The target, a YacL family protein from Bacterioplanoides: MEYQFYQGARGPVAELSMEQAAIGRWLSDEIGADTDRVNGLLHNIAEIRDGIFLELDVDGKEFRLTLNKDEVEIKANSLVNNLDADSAEQMDAEGLSFYDSEEVAGCGLDDFEALLIAWLEYCS

The starting design, a 65-residue minibinder: SSEERERRRELRRQAMIRIIEAFRRNGLDDFEEFKRVAREIAREYGVFLPRSMLKILFEWLKRRQ

The site on the target combines a loop carrying Met18 and Glu19, strands carrying the acidic Glu71 and Glu73 and the run from Val104 to Gly108, and a helical region whose Leu83, Met91 and Leu96 lead on to Tyr99. The binder meets it with three helices and the loop between helices 2 and 3. All structures and binding effects described here are computed, and nothing has been measured. Each trial mutates the binder and is compared with the baseline, the best design so far.

Trial 1 is p.Arg13Ile + p.Phe48His. Arg13, in helix 1, only grazes target Ser97, while Phe48, in the loop, lies against target Gly106 and Cys107. Computed binding goes down sharply, and the binder cannot be placed reliably. A smaller, more polar ring may cover the strand poorly, but either mutation could be responsible.

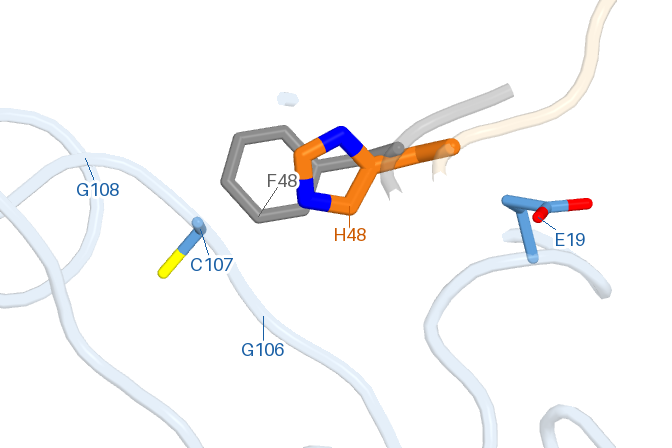
Close-up of p.Phe48His, with the old side chain gray, the new one orange, and target Glu19 and Gly106 to Gly108 blue. Dashes in these pictures mark polar contacts in a single prediction; only those that persist from model to model count as bonds in the text.

Trial 2, p.Met16Lys, changes a helix 1 residue resting on target Leu96. The variant is predicted to bind more weakly. Lysine still reaches Leu96, but binder Met53 loses target Leu83. In this sequence context, a charged tip may suit the spot less well than methionine does.

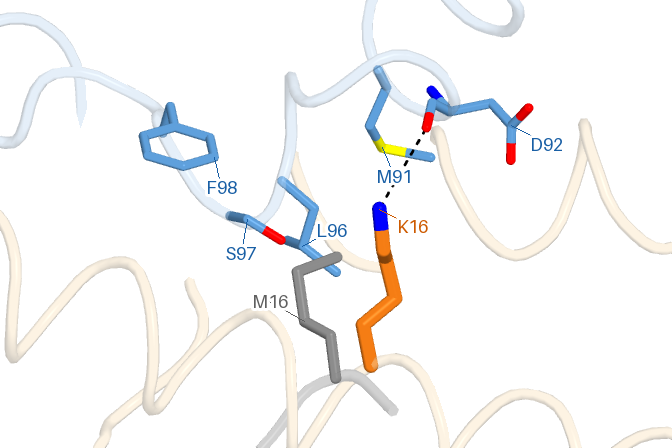
Binder p.Met16Lys beside target Met91, Leu96 and Phe98.

Trial 3 makes p.Arg51Leu at the start of helix 3, where the backbone hydrogen-bonds to target Glu73. The calculation disfavors it. That bond survives and leucine touches target Glu71, so the cost may come from setting a purely aliphatic side chain beside two carboxylates.

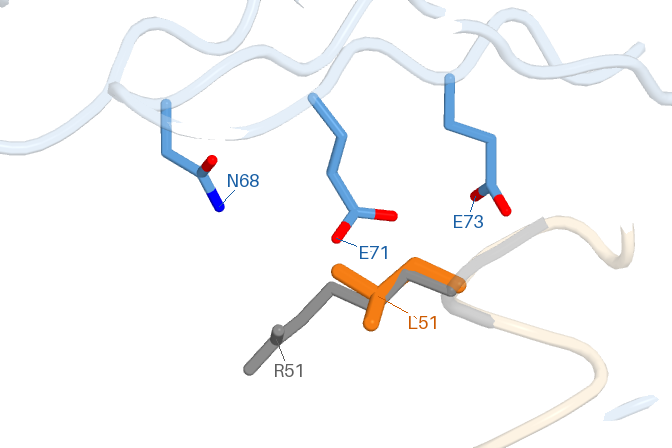
Binder p.Arg51Leu with target Asn68, Glu71 and Glu73.

Trial 4 is p.Arg12Met. This helix 1 arginine forms a salt bridge with target Glu19, and both leans on target Tyr99 and hydrogen-bonds to its backbone. The variant is predicted to bind more tightly and becomes the baseline. Met12 fits against target Glu19, Leu96 and Tyr99, while binder Trp60 gains a hydrogen bond to the backbone of target Ala88. Hydrophobic burial plausibly outweighs the lost polar bonds, which must compete with water.

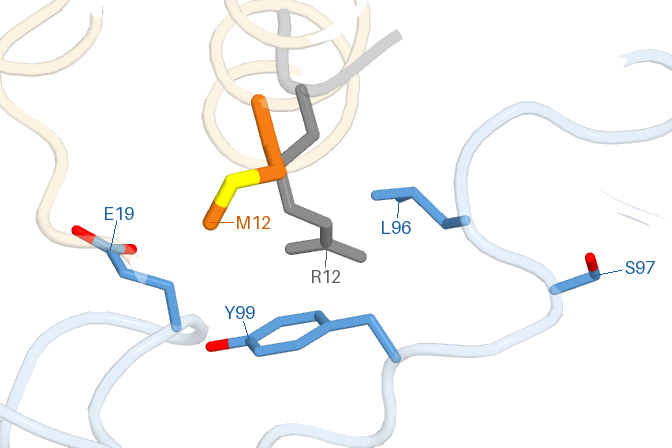
Binder p.Arg12Met among target Glu19, Leu96 and Tyr99.

Trial 5 combines p.Arg9Asp + p.Ile20Leu + p.Leu57Met. In helix 1, Arg9 touches target Met18 and Ile20 has no lasting partner; in helix 3, Leu57 meets target Met91. Computed binding goes down. Leu20 and Met57 both reach Met91, but Asp9 lets go of Met18 and binder Met12 loses target Leu96. Adding an acid near an acidic site may contribute, though its effect is not isolated.

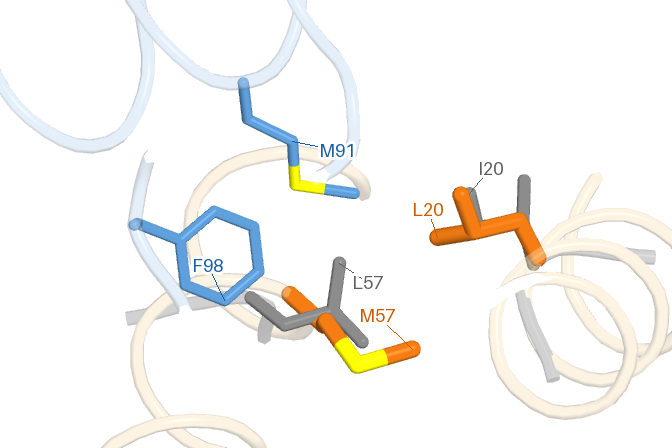
Binder p.Ile20Leu + p.Leu57Met near target Met91 and Phe98.

Trial 6, p.Arg39Tyr, replaces a helix 2 residue that is salt-bridged to target Glu71. It is predicted to be very damaging, and no dependable complex emerges. Tyrosine cannot supply the positive charge, which suggests that this ion pair helps position the binder.

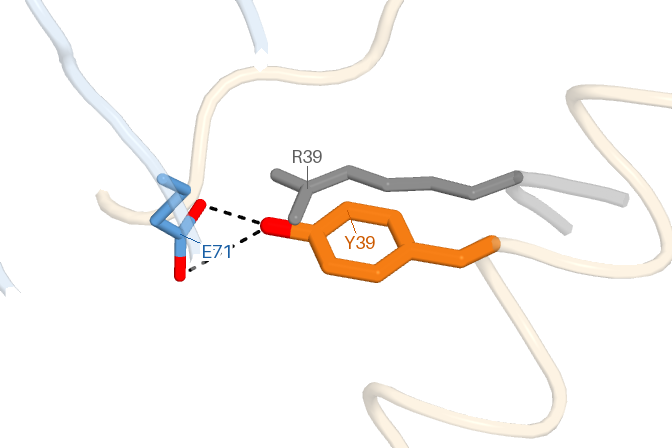
Binder p.Arg39Tyr with target Glu71.

Trial 7 is p.Gly46Ile + p.Arg63Met. Gly46, in the loop, brushes target Glu19, and Arg63, late in helix 3, touches target Ala85. The pair is strongly disfavored by the calculation, leaving the binder's position uncertain. Glycine allows backbone angles that isoleucine resists, so loop strain is one possible cause, although the other mutation may matter too.

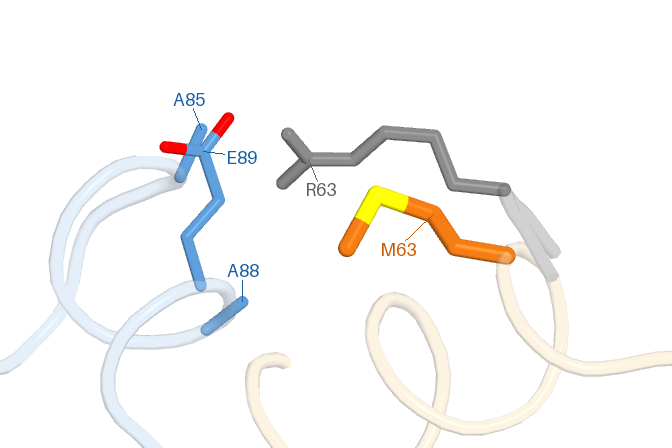
Binder p.Arg63Met near target Ala85, Ala88 and Glu89.

Trial 8 makes p.Val47Lys at a loop position in marginal contact with target Glu19. The variant is predicted to bind far more weakly. Yet Lys47 forms a salt bridge with Glu19, and binder Phe48 adds target Gly108. These contacts do not explain the loss; perhaps the loop needs a hydrophobic residue here to hold its shape.

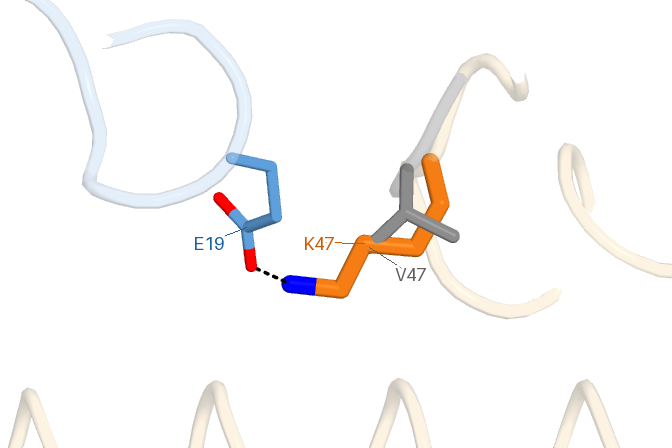
Binder p.Val47Lys beside target Glu19.

Trial 9 is p.Phe48Trp + p.Met53Ile. Phe48 covers target Gly106 and Cys107, and Met53, in helix 3, lies against target Phe98 and Tyr99. Computed binding goes up, and both mutations join p.Arg12Met in the baseline. Each position keeps its partners, with Trp48 adding target Glu71 and Gly108 and Ile53 adding target Val104. Glycine leaves a strand's backbone open to a broad ring, and isoleucine offers firmer packing than methionine, so either or both may help.

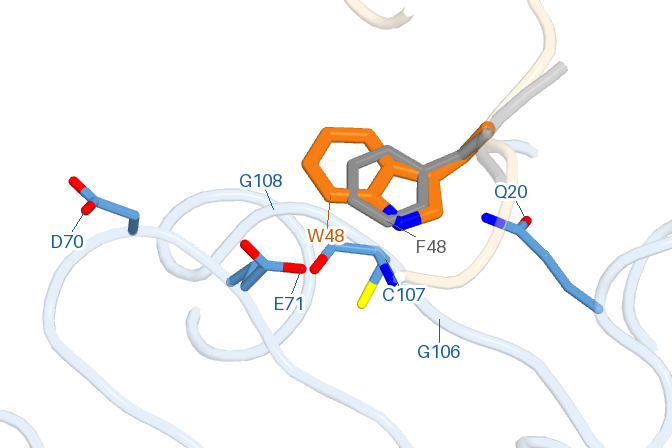
Binder p.Phe48Trp with target Glu71 and Gly106 to Gly108.

Trial 10, p.Arg5Trp, alters an early helix 1 residue lying on target Met18. Computed binding hardly moves, and the baseline stays. Trp5 keeps the same partner, and binder Arg63 gains a salt bridge with target Asp86. Position 5 may be too peripheral for a larger hydrophobic surface to matter.

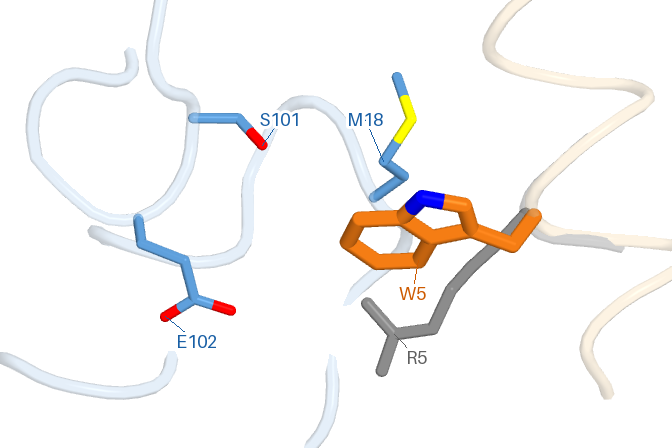
Binder p.Arg5Trp near target Met18, Ser101 and Glu102.

Trial 11 is p.Pro50Ile, just before helix 3, where the proline nestles among target Tyr99, Val104 and Ala105. It is predicted to weaken binding greatly, and the model settles on no trustworthy arrangement. Proline probably both fits this hollow and restrains the loop backbone, a combination that hydrophobicity alone cannot replace.

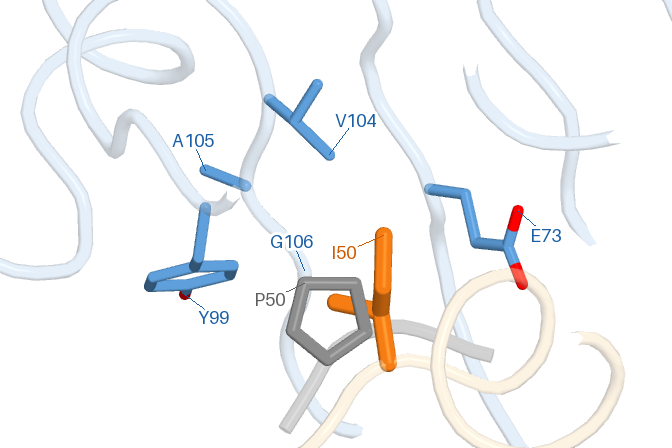
Binder p.Pro50Ile among target Tyr99, Val104 and Ala105.

Trial 12 makes p.Leu57Pro in the middle of helix 3, against target Met91. Computed binding falls steeply. Pro57 still touches Met91, but binder Trp60 loses its bond to target Ala88. Proline lacks the amide hydrogen that a helix needs, so it likely distorts this one.

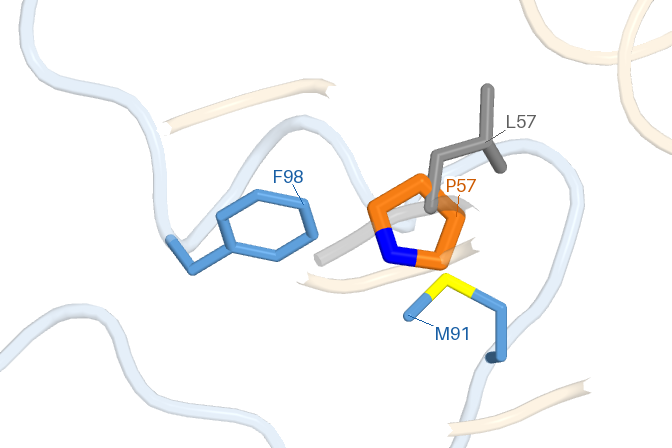
Binder p.Leu57Pro beside target Met91 and Phe98.

Trial 13 is p.Met16Lys + p.Asp29Asn + p.Arg64Asn. Met16 rests on target Leu96, whereas Asp29, in the first loop, and Arg64, in helix 3, have no consistent target partner. The set is predicted to be tolerated, without gain, and is not kept. Lys16 only skims target Met91, Ala93 and Ser97. Either methionine matters less in this baseline or the other mutations offset its loss.

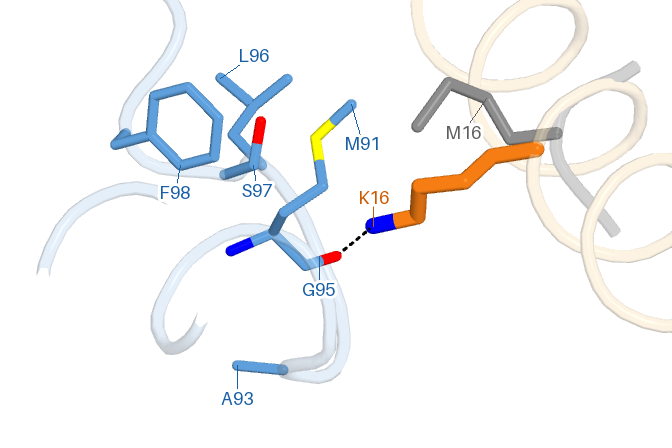
Binder p.Met16Lys with target Met91, Ala93 and Ser97.

Trial 14, p.Arg51Trp, returns to the residue whose backbone binds target Glu73. Predicted binding is essentially unchanged, so arginine stays. Trp51 keeps that bond and spreads over target Glu71 and Glu73. Its broad, partly polar ring may make up for the lost charge in a way that leucine does not.

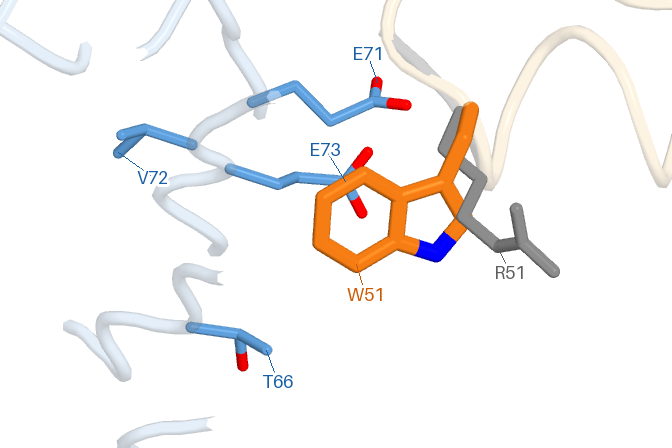
Binder p.Arg51Trp beside target Glu71 and Glu73.

Trial 15 is p.Met16Lys + p.Asp29Asn, changing the methionine on target Leu96 and the aspartate outside the interface. The calculation neither favors nor disfavors the pair, and the baseline holds. Lys16 now lies along Leu96 and hydrogen-bonds to the backbone of target Ser97, so its long hydrocarbon stem seems able to stand in for methionine here.

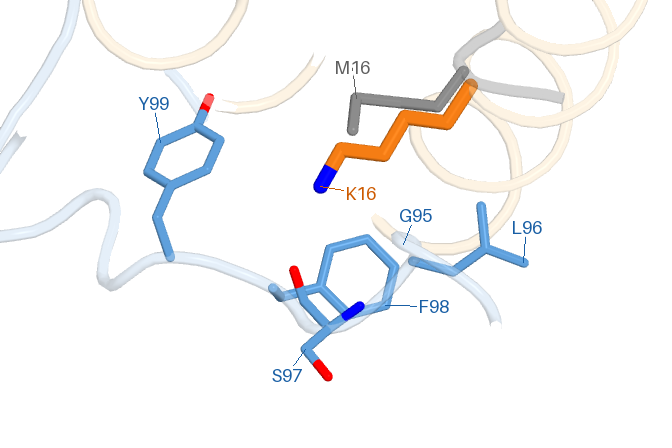
Binder p.Met16Lys near target Leu96, Ser97 and Phe98.

Trial 16 combines p.Met16Lys + p.Val47Leu + p.Arg64Asn. Met16 touches target Leu96, while Val47 and Arg64 make no persistent contact in this baseline. The combination is predicted to strengthen binding, and all three are carried forward. Lys16 meets target Glu94 and Leu96, Leu47 reaches target Glu19, and Asn64 stays free. Binder Arg8 also gains a hydrogen bond to target Tyr99. Trial 13 makes the longer hydrophobic reach of Leu47 a plausible explanation, but no variant tests it alone.

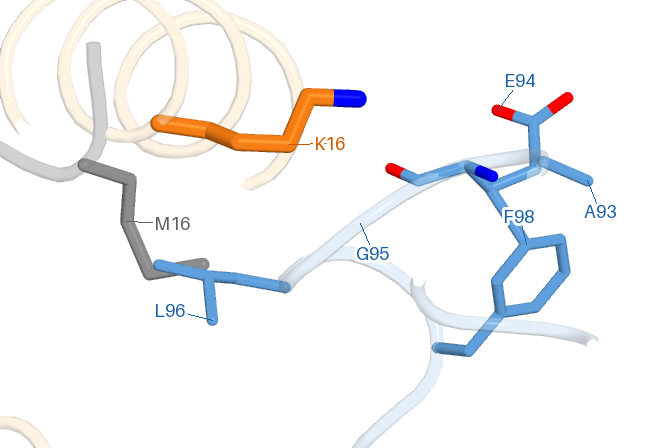
Binder p.Met16Lys with target Glu94, Leu96 and Phe98.

Trial 17 is p.Leu47Ile + p.Trp48Thr. Leu47 leans on target Glu19; Trp48 bonds to Glu19 through its own backbone and covers target Gly106 and Cys107. The variant is predicted to bind much more weakly. Ile47 scarcely reaches Glu19, and Thr48 keeps the backbone bond but leaves the strand uncovered. That lost packing is a likely cause, though two adjacent beta-branched residues could also strain the loop.

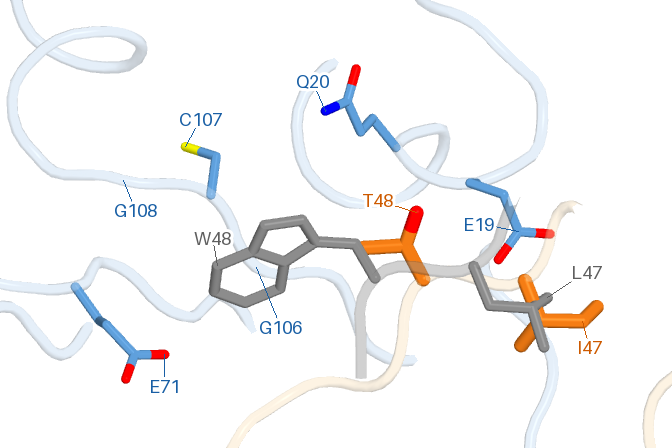
Binder p.Leu47Ile + p.Trp48Thr near target Glu19, Gly106 and Cys107.

Trial 18 is p.Arg8Leu + p.Asn26Tyr + p.Lys62Leu. Arg8, in helix 1, touches target Met18, pairs with target Glu19 and hydrogen-bonds to target Tyr99; Asn26 in helix 1 and Lys62 in helix 3 lie outside the interface. Computed binding stays about level, and none is adopted. Leu8 sits against Met18 and Glu19, while the other two remain unengaged. Nonpolar contact may roughly repay the lost polar bonds.

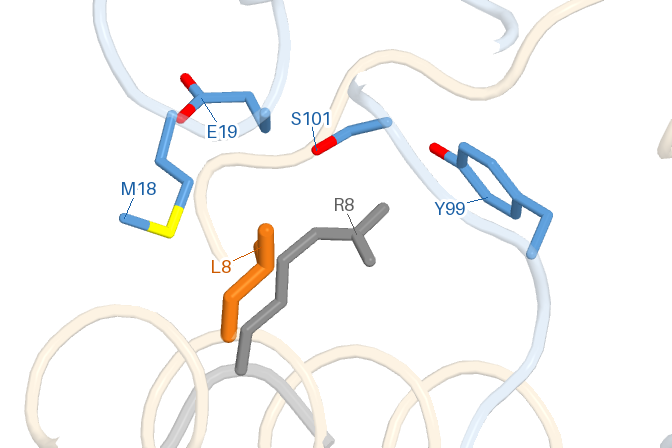
Binder p.Arg8Leu among target Met18, Glu19 and Tyr99.

Trial 19 is p.Lys35Tyr + p.Gly46Arg + p.Ser52Asp. Lys35, in helix 2, forms a salt bridge with target Glu71, Gly46 brushes target Glu19, and Ser52, in helix 3, holds target Glu73 through both backbone and side chain. The calculation strongly disfavors the set, and the binder shifts. Tyr35 hydrogen-bonds to Glu71, Arg46 still only brushes Glu19, and Asp52 leaves Glu73 for target Lys75. Repulsion between Asp52 and Glu73, the lost ion pair and the lost glycine could all contribute.

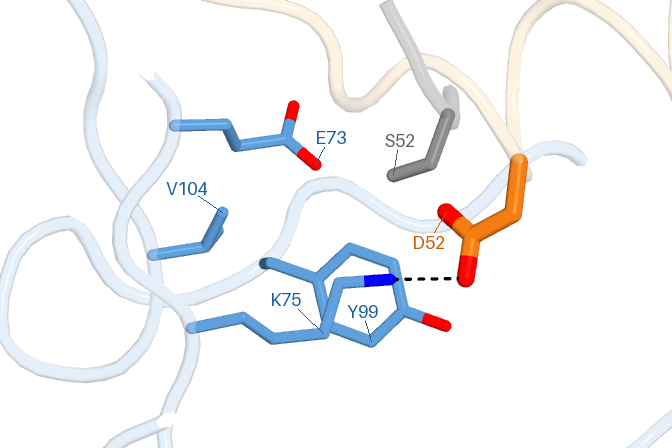
Binder p.Ser52Asp beside target Glu73 and Lys75.

The best design overall comes from trial 16 and carries p.Arg12Met + p.Met16Lys + p.Val47Leu + p.Phe48Trp + p.Met53Ile + p.Arg64Asn. It is predicted to bind far more tightly than the starting design, with a confidently modelled interface.

Its sequence: SSEERERRRELMRQAKIRIIEAFRRNGLDDFEEFKRVAREIAREYGLWLPRSILKILFEWLKRNQ

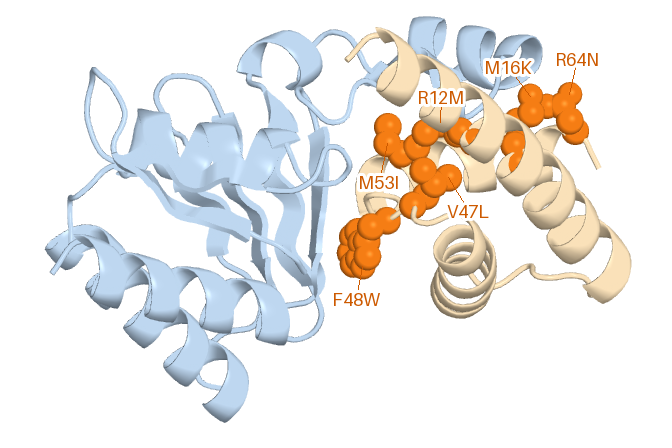
The whole final complex, with the target pale blue, the binder pale orange, and side chains that differ from the start as orange spheres.

Against this target, the predictions favor a binder whose loop fits closely: leucine at 47 on target Glu19, a large aromatic at 48 over target Gly106 and Cys107, and proline at 50 against target Tyr99, Val104 and Ala105. Around it they favor hydrophobic side chains at binder positions 12, 49, 53, 56 and 57, covering target Leu83, Met91, Leu96 and Tyr99. The acidic strand appears to want positive charge at 39, and perhaps 35, facing target Glu71, with the backbone of 51 and a serine at 52 donating hydrogen bonds to target Glu73. Binder positions 5 and 8 look permissive, and the choice at 16 depends on context.

The calculations argue against lysine at 47, tyrosine at 39, isoleucine at 50, leucine at 51 and proline within helix 3. Less certainly, because these changes come only in combinations, they also discourage a small or polar residue at 48, an acid at 52 and the loss of glycine at 46.